User: What is the target in this pair?

Target: MELQSSILNKYHTLLMLDDNDDVEKEWLIRQNKQAKGLSTVHFHILSYLQRHPNATAKAISEELQVLRGTLSKRLFFLIQRHLIIVNTNPKDGRSKCYLLTEPGYKLAQSHNNLLQQKNRQLESCLQNFSTQQLQTINIFLAEFVTAETKITYSK

Starting binder: MPLRPVTAAARAFYRRFKREAGDDDAADEALERMDDREFFLFFFRALGYGEGEALALLEAMSDEELDEMMDEIIDWLRDVRAAERQ

Here is the predicted structure of the unmutated complex.
Amino acid sequence: MELQSSILNKYHTLLMLDDNDDVEKEWLIRQNKQAKGLSTVHFHILSYLQRHPNATAKAISEELQVLRGTLSKRLFFLIQRHLIIVNTNPKDGRSKCYLLTEPGYKLAQSHNNLLQQKNRQLESCLQNFSTQQLQTINIFLAEFVTAETKITYSK
Amino acid sequence: MPLRPVTAAARAFYRRFKREAGDDDAADEALERMDDREFFLFFFRALGYGEGEALALLEAMSDEELDEMMDEIIDWLRDVRAAERQ
Repeated sequence: MELQSSILNKYHTLLMLDDNDDVEKEWLIRQNKQAKGLSTVHFHILSYLQRHPNATAKAISEELQVLRGTLSKRLFFLIQRHLIIVNTNPKDGRSKCYLLTEPGYKLAQSHNNLLQQKNRQLESCLQNFSTQQLQTINIFLAEFVTAETKITYSK
Repeated sequence: MPLRPVTAAARAFYRRFKREAGDDDAADEALERMDDREFFLFFFRALGYGEGEALALLEAMSDEELDEMMDEIIDWLRDVRAAERQ
């Protein structure tokens, strides 16, 4: 259908714009040179840990939809950059949990500021829609998020 | 899956990147950018497997097994790195 194709094309355009975020990374580096060399997943880890201090790798993995071993490599990089530390979970001595350092906290704040500036500009677009339209859009996005996690390809 | 002890391999892995990169920060960046498949092939070779054996091991392991192995390798690499800074 022409409308459905238009929706899918715009969805893919949004994905492509998000992949190419050199402007965002340059802004973050200007705010804090320790942002240099970090990827989007690193910033999401830092922002998550600001909201959830002492989170376990399991919690981070579930939030970001990344396998735990792959996440371990990302966390190692952040540890070596002195942006997070690893602790033993006080309630379960076998699991690891993570905490921001002061530099890590400052980077998380910069990332949150970037997201807030971006969201303020996007919110003006949302004002063009009624409450009922926004409810429909929210359902659409939730369904696409779920569908994306379940996509499989032929062998 | 039974593997040879990883401590010497973790040291060889780290030293390779440090030697190529020139310092610890550059080594960490090289490790971060390294493809996971390339990472495992290098690590198996450092454990003493031949190239064909390393490829066969990688292809025989499930994503979950590789994920668990990555977690273990990173834990040991962290310990090796910390010991070398003494």

Expert: It is a MarR family winged helix-turn-helix transcriptional regulator from Lactobacillaceae, possibly just one domain of it. The partner is an 86-residue minibinder. All structures and binding outcomes here are computed, not measured.

User: Where does the binder sit?

Expert: Mainly along a target helix bearing basic Arg68, Lys73, Arg74 and Arg81 and aromatic Phe76 and Phe77, with His42 and a strand residue, Lys96, nearby. The binder approaches through helices 2, 3 and 5. Each step mutates the working design, the best binder so far.

User: Does R78L weaken the interaction with the target?

Expert: No, the interaction is predicted to tighten. In binder helix 5, Arg78 rests on the target's Phe76 but brings positive charge close to its Lys96. Leucine keeps Phe76 and also reaches Ile79, so the gain plausibly comes from less repulsion and better nonpolar packing. R78L joins the working design.

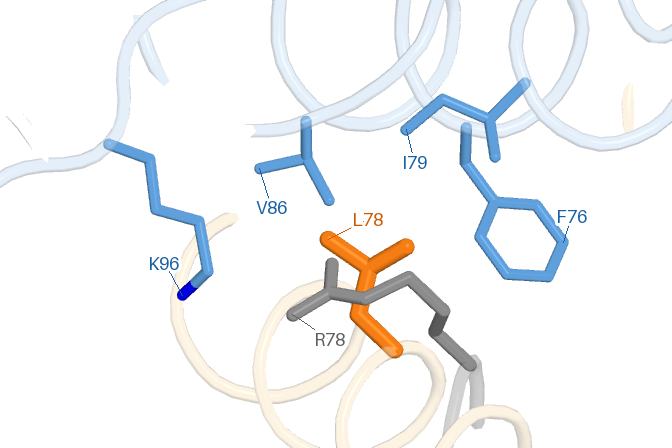
R78L near the target's Phe76, Ile79 and Lys96, with the old side chain gray, the new one orange and target residues blue. Only one of the repeated predictions is pictured each time, with dashes for its possible hydrogen bonds; the text goes by what most predictions agree on, which may be fewer bonds.

User: Would the E32K/D71Y variant be predicted to bind more weakly than the working design, or more strongly?

Expert: Much more weakly, according to the prediction. Glu32, in binder helix 2, hydrogen-bonds to the target's His42 and forms a salt bridge with Arg74. Asp71, in helix 5, does likewise with the target's Ser72 and Arg68. The variant has no reliable modelled placement. Removing acids from a basic site probably hurts, though either mutation could be responsible.

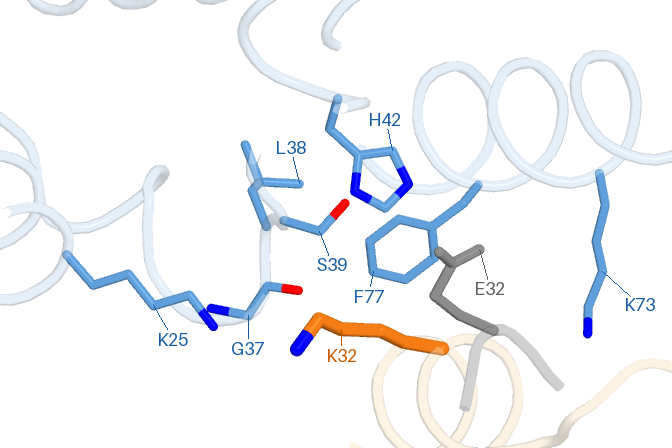
E32K with the target's His42, Lys73 and Phe77.

User: Is D28K/M70Y expected to increase affinity?

Expert: No; a large decrease is expected. The binder's Asp28, in helix 2, lies against the target's Phe77 and Gln80, and Met70, in helix 5, against Gly69 and Lys73. The mutant cannot be positioned with confidence. Added positive charge or a bulky ring could each be at fault.

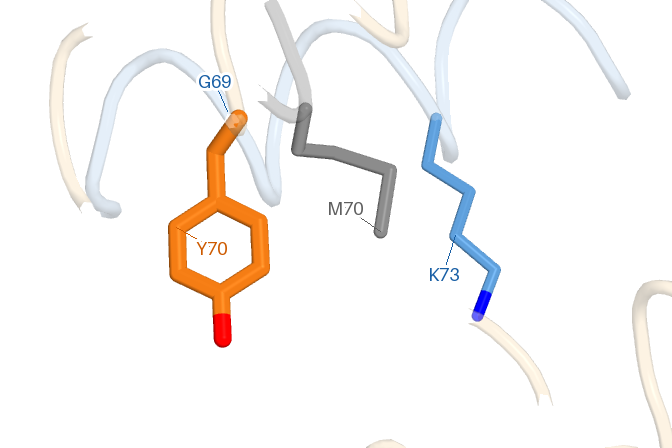
M70Y, overlaid on the earlier pose, with the target's Gly69 and Lys73.

User: Up, down or flat: binding after M70S/R81H?

Expert: Flat, in the prediction, although the binder shifts. Ser70 touches the target's Arg68 instead of Gly69 and Lys73. In helix 5, His81 stays beside the target's Phe76 and Gln80 without arginine's hydrogen bond to Gln80. Binder Asp36 loses its salt bridge to Lys73 while binder Asp28 gains one to the target's Arg81, so losses and gains may cancel. Neither mutation is kept.

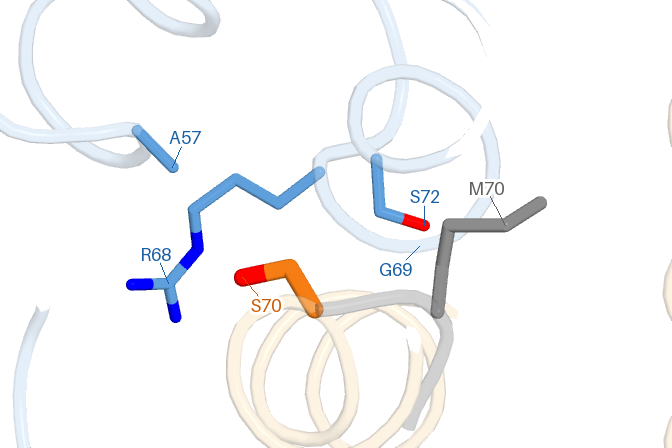
M70S, with the old binder overlaid on the new pose, near the target's Arg68, Gly69 and Ser72.

User: What happens to binding with D28T?

Expert: Predicted binding decreases. Threonine meets the target's Phe77 and Gln80 just as aspartate does, so the contacts don't explain the drop. Asp28 stays in the working design.

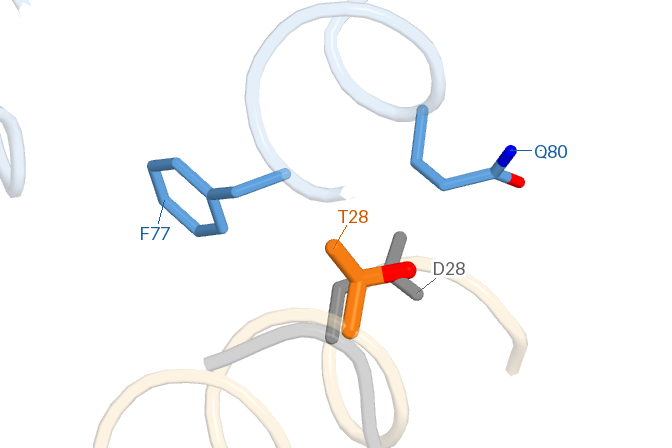
D28T beside the target's Phe77 and Gln80.

User: Does L31I weaken the interaction?

Expert: No, the modelled interaction is essentially unaffected. Both side chains reach from binder helix 2 to the target's Phe76, and the backbone hydrogen bond to Lys73 persists. Either hydrophobic shape seems to suit the ring, and Leu31 stays.

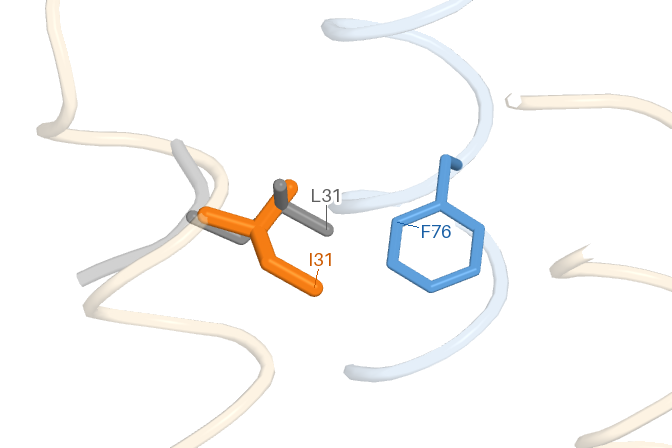
L31I against the target's Phe76.

User: Would L31Q/L77D be expected to bind more weakly or more strongly?

Expert: Far more weakly, by the prediction. Binder Leu31 and Leu77, from helices 2 and 5, both cover the target's Phe76. With the replacements, no dependable bound arrangement emerges. An amide and a carboxylate are probably poor partners for that ring, but their effects can't be separated.

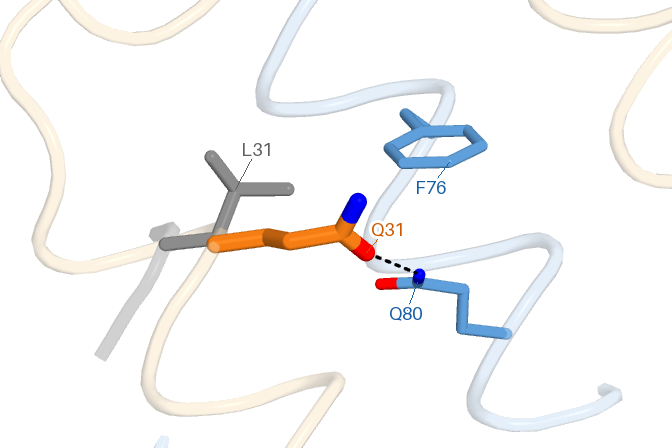
L31Q near the target's Phe76 and Gln80.

User: Is D75L/R85Y expected to raise affinity?

Expert: No; a decrease is expected. In binder helix 5, Asp75 forms a salt bridge with the target's Lys96, which leucine can only lean against. Farther along, Arg85 grazes the target's Gln80, and tyrosine finds no lasting contact. Losing Lys96's polar partner is a plausible cause, though not an isolated one.

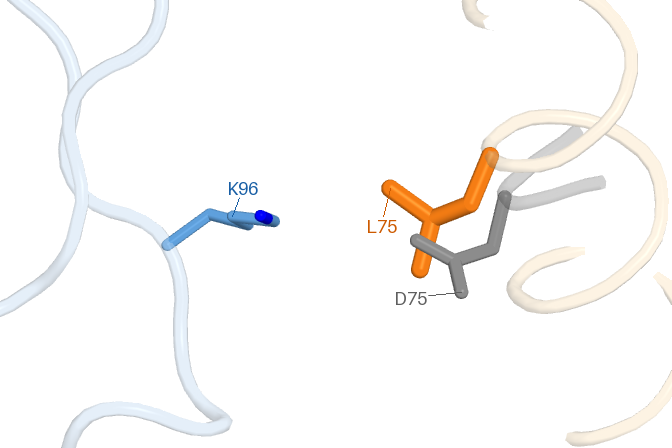
D75L beside the target's Lys96.

User: Up, down or flat after E29D/D67H?

Expert: Down, as modelled. Asp29, in binder helix 2, preserves glutamate's salt bridge to the target's Arg81. In helix 5, His67 touches the target's Leu67 and Gly69 but lacks aspartate's hydrogen bond to the Gly69 backbone. That loss may matter, although the shorter acid at 29 could contribute too.

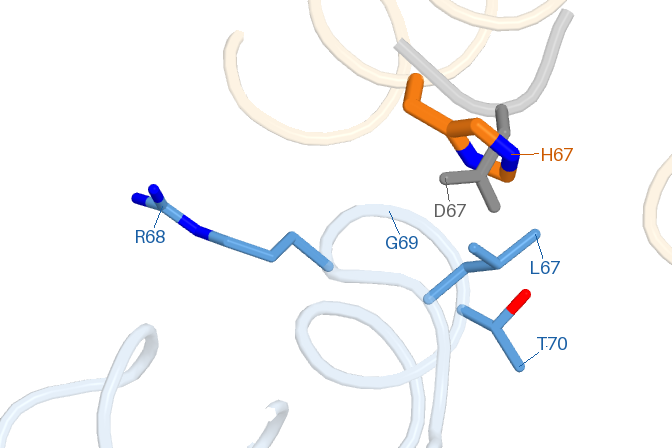
D67H near the target's Leu67, Arg68, Gly69 and Thr70.

User: What happens to binding with R33I/D75N?

Expert: Predicted binding stays put. Arg33, in binder helix 2, only brushes the target's Gly37, and isoleucine makes no persistent contact. Asn75 trades the salt bridge with the target's Lys96 for a hydrogen bond, suggesting that a neutral polar partner can suffice. The working design is unchanged.

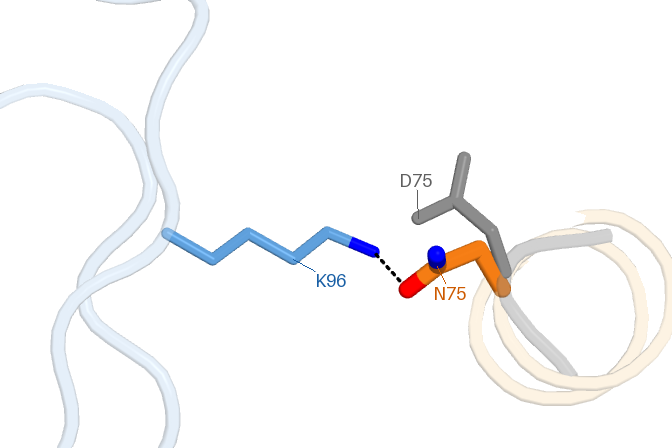
D75N beside the target's Lys96.

User: Does E32K/L77I weaken the interaction?

Expert: Yes, it is predicted to weaken it greatly. The variant alters the acid facing the target's His42 and Arg74 and a leucine on its Phe76, and no trustworthy complex results. L77I is chemically mild and both E32K variants fare badly, so charge reversal is the likelier cause, though it never appears alone.

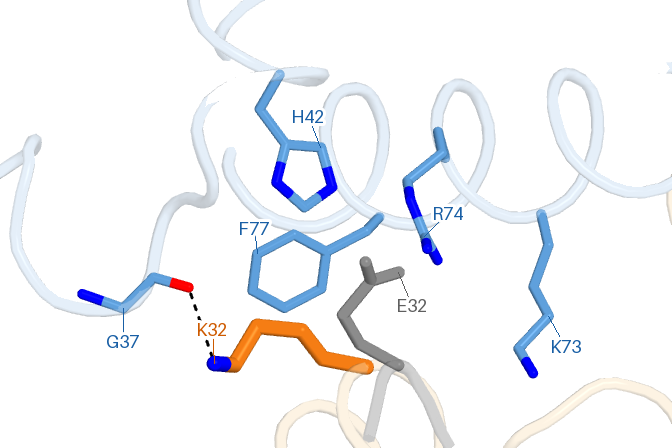
E32K among the target's His42, Lys73, Arg74 and Phe77.

User: Would L31I/E32D be predicted to bind more weakly or more strongly?

Expert: More strongly, as modelled. Binder Asp32 retains the hydrogen bond to the target's His42, the salt bridge to Arg74 and contact with Phe77. Ile31 stays on Phe76 but loses its backbone bond to Lys73, which binder Phe39 now touches. Since L31I alone is neutral, the shorter acid may improve the fit, by itself or together with isoleucine. Both are carried forward.

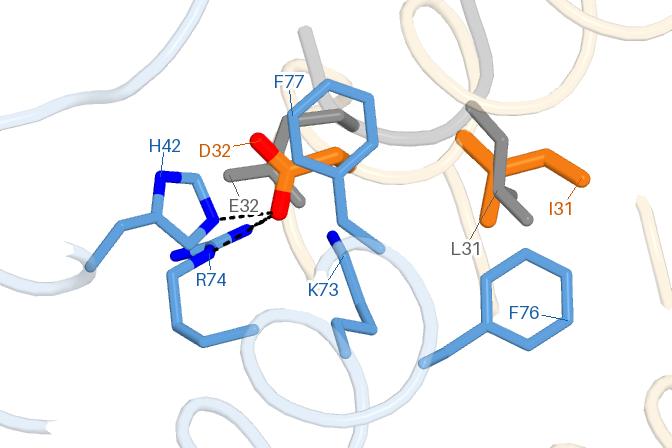
L31I/E32D with the target's His42, Lys73, Arg74, Phe76 and Phe77.

User: Is M70V expected to increase affinity?

Expert: No; a decrease is expected. The binder shifts, and Val70 meets the target's Ala57, Leu71 and Ser72 instead of Gly69 and Lys73. Binder Asp71 gives up its bonds to the target's Arg68 and Ser72 and reaches the Lys96 backbone. The new contacts apparently fail to repay those lost.

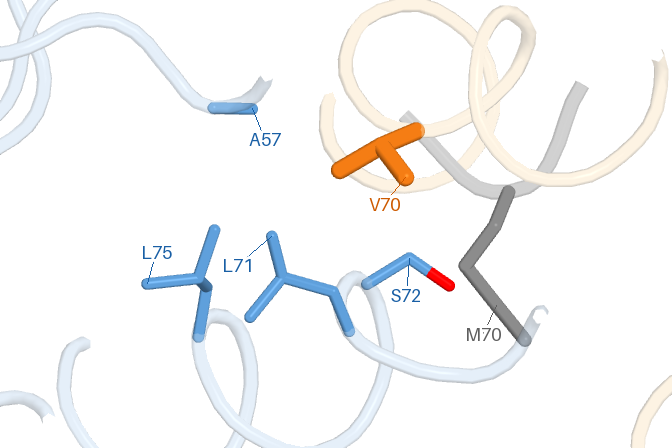
M70V, with the old binder overlaid on the new pose, near the target's Ala57, Leu71 and Ser72.

User: Up, down or flat after D28T/E68D?

Expert: Up, according to the prediction. In binder helix 5, Glu68 has no stable partner, whereas Asp68 forms a salt bridge with the target's Arg68. Thr28 keeps the target's Phe76 and Gln80 but leaves Phe77. The new bridge is a tempting explanation, since D28T alone is unfavorable earlier, but the surrounding binder has since changed. Both enter the working design.

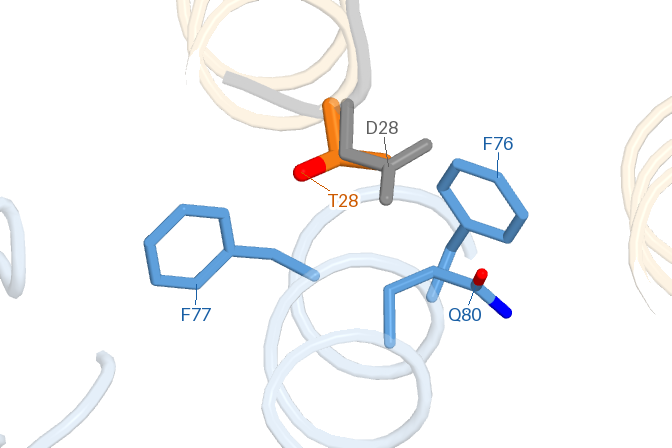
D28T with the target's Phe76, Phe77 and Gln80.

User: What happens to binding with R33H/M70Q?

Expert: Computed binding decreases. His33 loses arginine's marginal contact with the target's Gly37. Gln70 keeps Gly69 but exchanges Lys73 for the target's Leu71. Binder Ile31 also leaves Phe76, and binder Asp68 loses its salt bridge. Position 70 is the more central and so the likelier culprit, though that is unproven.

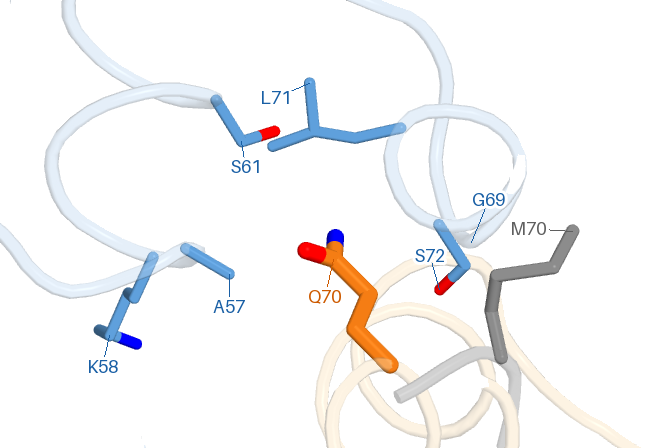
M70Q, with the old binder overlaid on the new pose, near the target's Gly69, Leu71 and Ser72.

User: Does M70I/D71E weaken the interaction?

Expert: No, the predicted interaction is about the same. Ile70 preserves methionine's contacts with the target's Gly69 and Lys73. Glu71 touches Ser72 but lacks aspartate's bonds to it and to the target's Arg68. A new salt bridge from binder Asp25 to the target's Arg81 may compensate. Neither mutation is adopted.

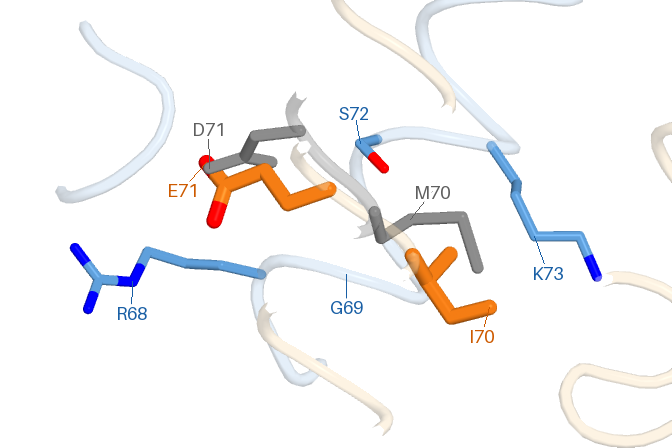
M70I/D71E with the target's Arg68, Gly69, Ser72 and Lys73.

User: Would D71E alone be expected to bind more weakly or more strongly?

Expert: Probably neither; the predictions are roughly equal. Here Glu71 keeps the salt bridge with the target's Arg68 but drops the hydrogen bond to Ser72, while binder Ile31 regains its backbone bond to Lys73. Either acid seems acceptable, which suggests M70I is also near neutral. Asp71 stays.

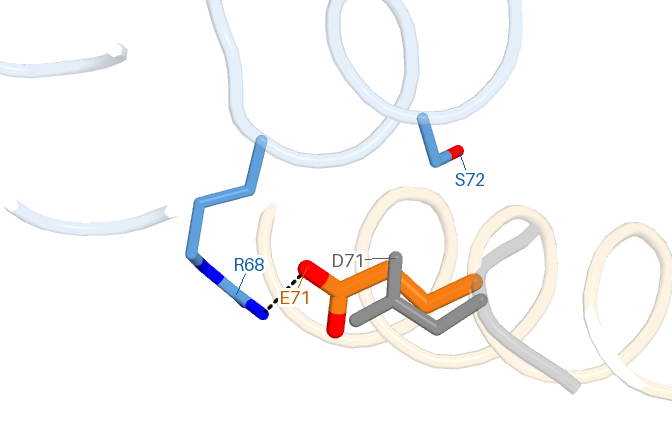
D71E beside the target's Arg68 and Ser72.

User: Is E64D expected to increase affinity?

Expert: No; no change is expected. This position in binder helix 5 only skims the target's Arg68 with either acid, so shortening it probably has little to disturb. Glu64 stays.

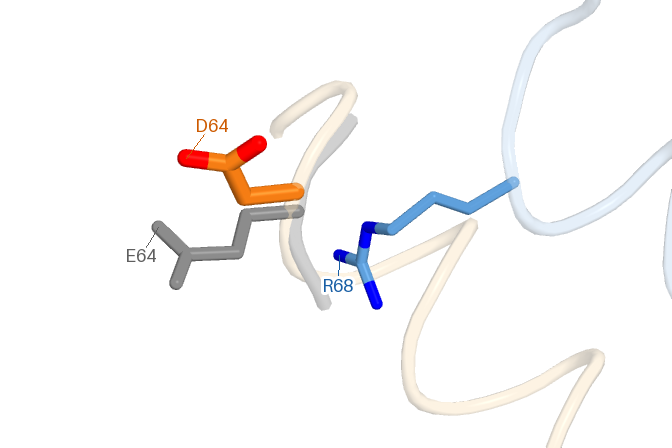
E64D near the target's Arg68.

User: Which design comes out best overall?

Expert: The one carrying D28T/L31I/E32D/E68D/R78L. It has a confidently modelled interface and is predicted to bind far better than the starting binder.

Final binder: MPLRPVTAAARAFYRRFKREAGDDDAATEAIDRMDDREFFLFFFRALGYGEGEALALLEAMSDEELDDMMDEIIDWLLDVRAAERQ

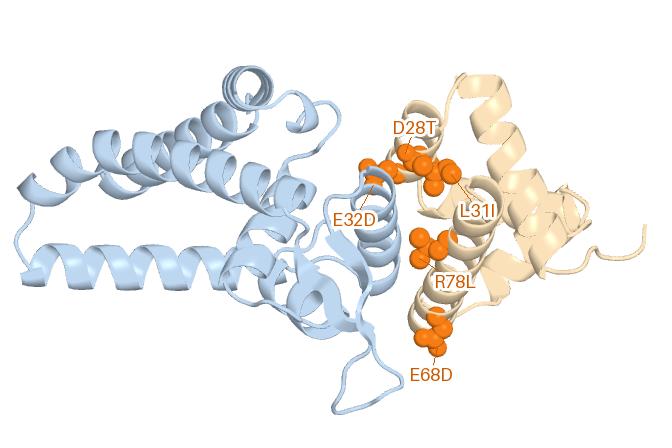
The whole final complex, with the target pale blue, the binder pale orange and side chains that differ from the start as orange spheres.

User: What does this target want from a binder?

Expert: The predictions favor nonpolar packing around the target's Phe76 and acids facing its basic residues. Binder positions 31, 74, 77 and 78 supply the packing, with leucine at 78 also reaching Ile79. Binder position 32 favors an acid for His42 and Arg74, with aspartate in the best design.

Further binder acids pair with the target: 29 with Arg81, 36 with Lys73, and 68 and 71 with Arg68. Binder Asp67 bonds to the Gly69 backbone, while aspartate or asparagine at 75 serves Lys96. At binder position 70, methionine or isoleucine maintains contact with Gly69 and Lys73, and the value of threonine at 28 appears to depend on context.

The predictions disfavor arginine at binder position 78 and valine at 70. With less certainty, because these come from paired mutations, they also argue against lysine at 28 or 32, polar replacements at 31 and 77, and stripping the target's Gly69 backbone or Lys96 of a polar partner.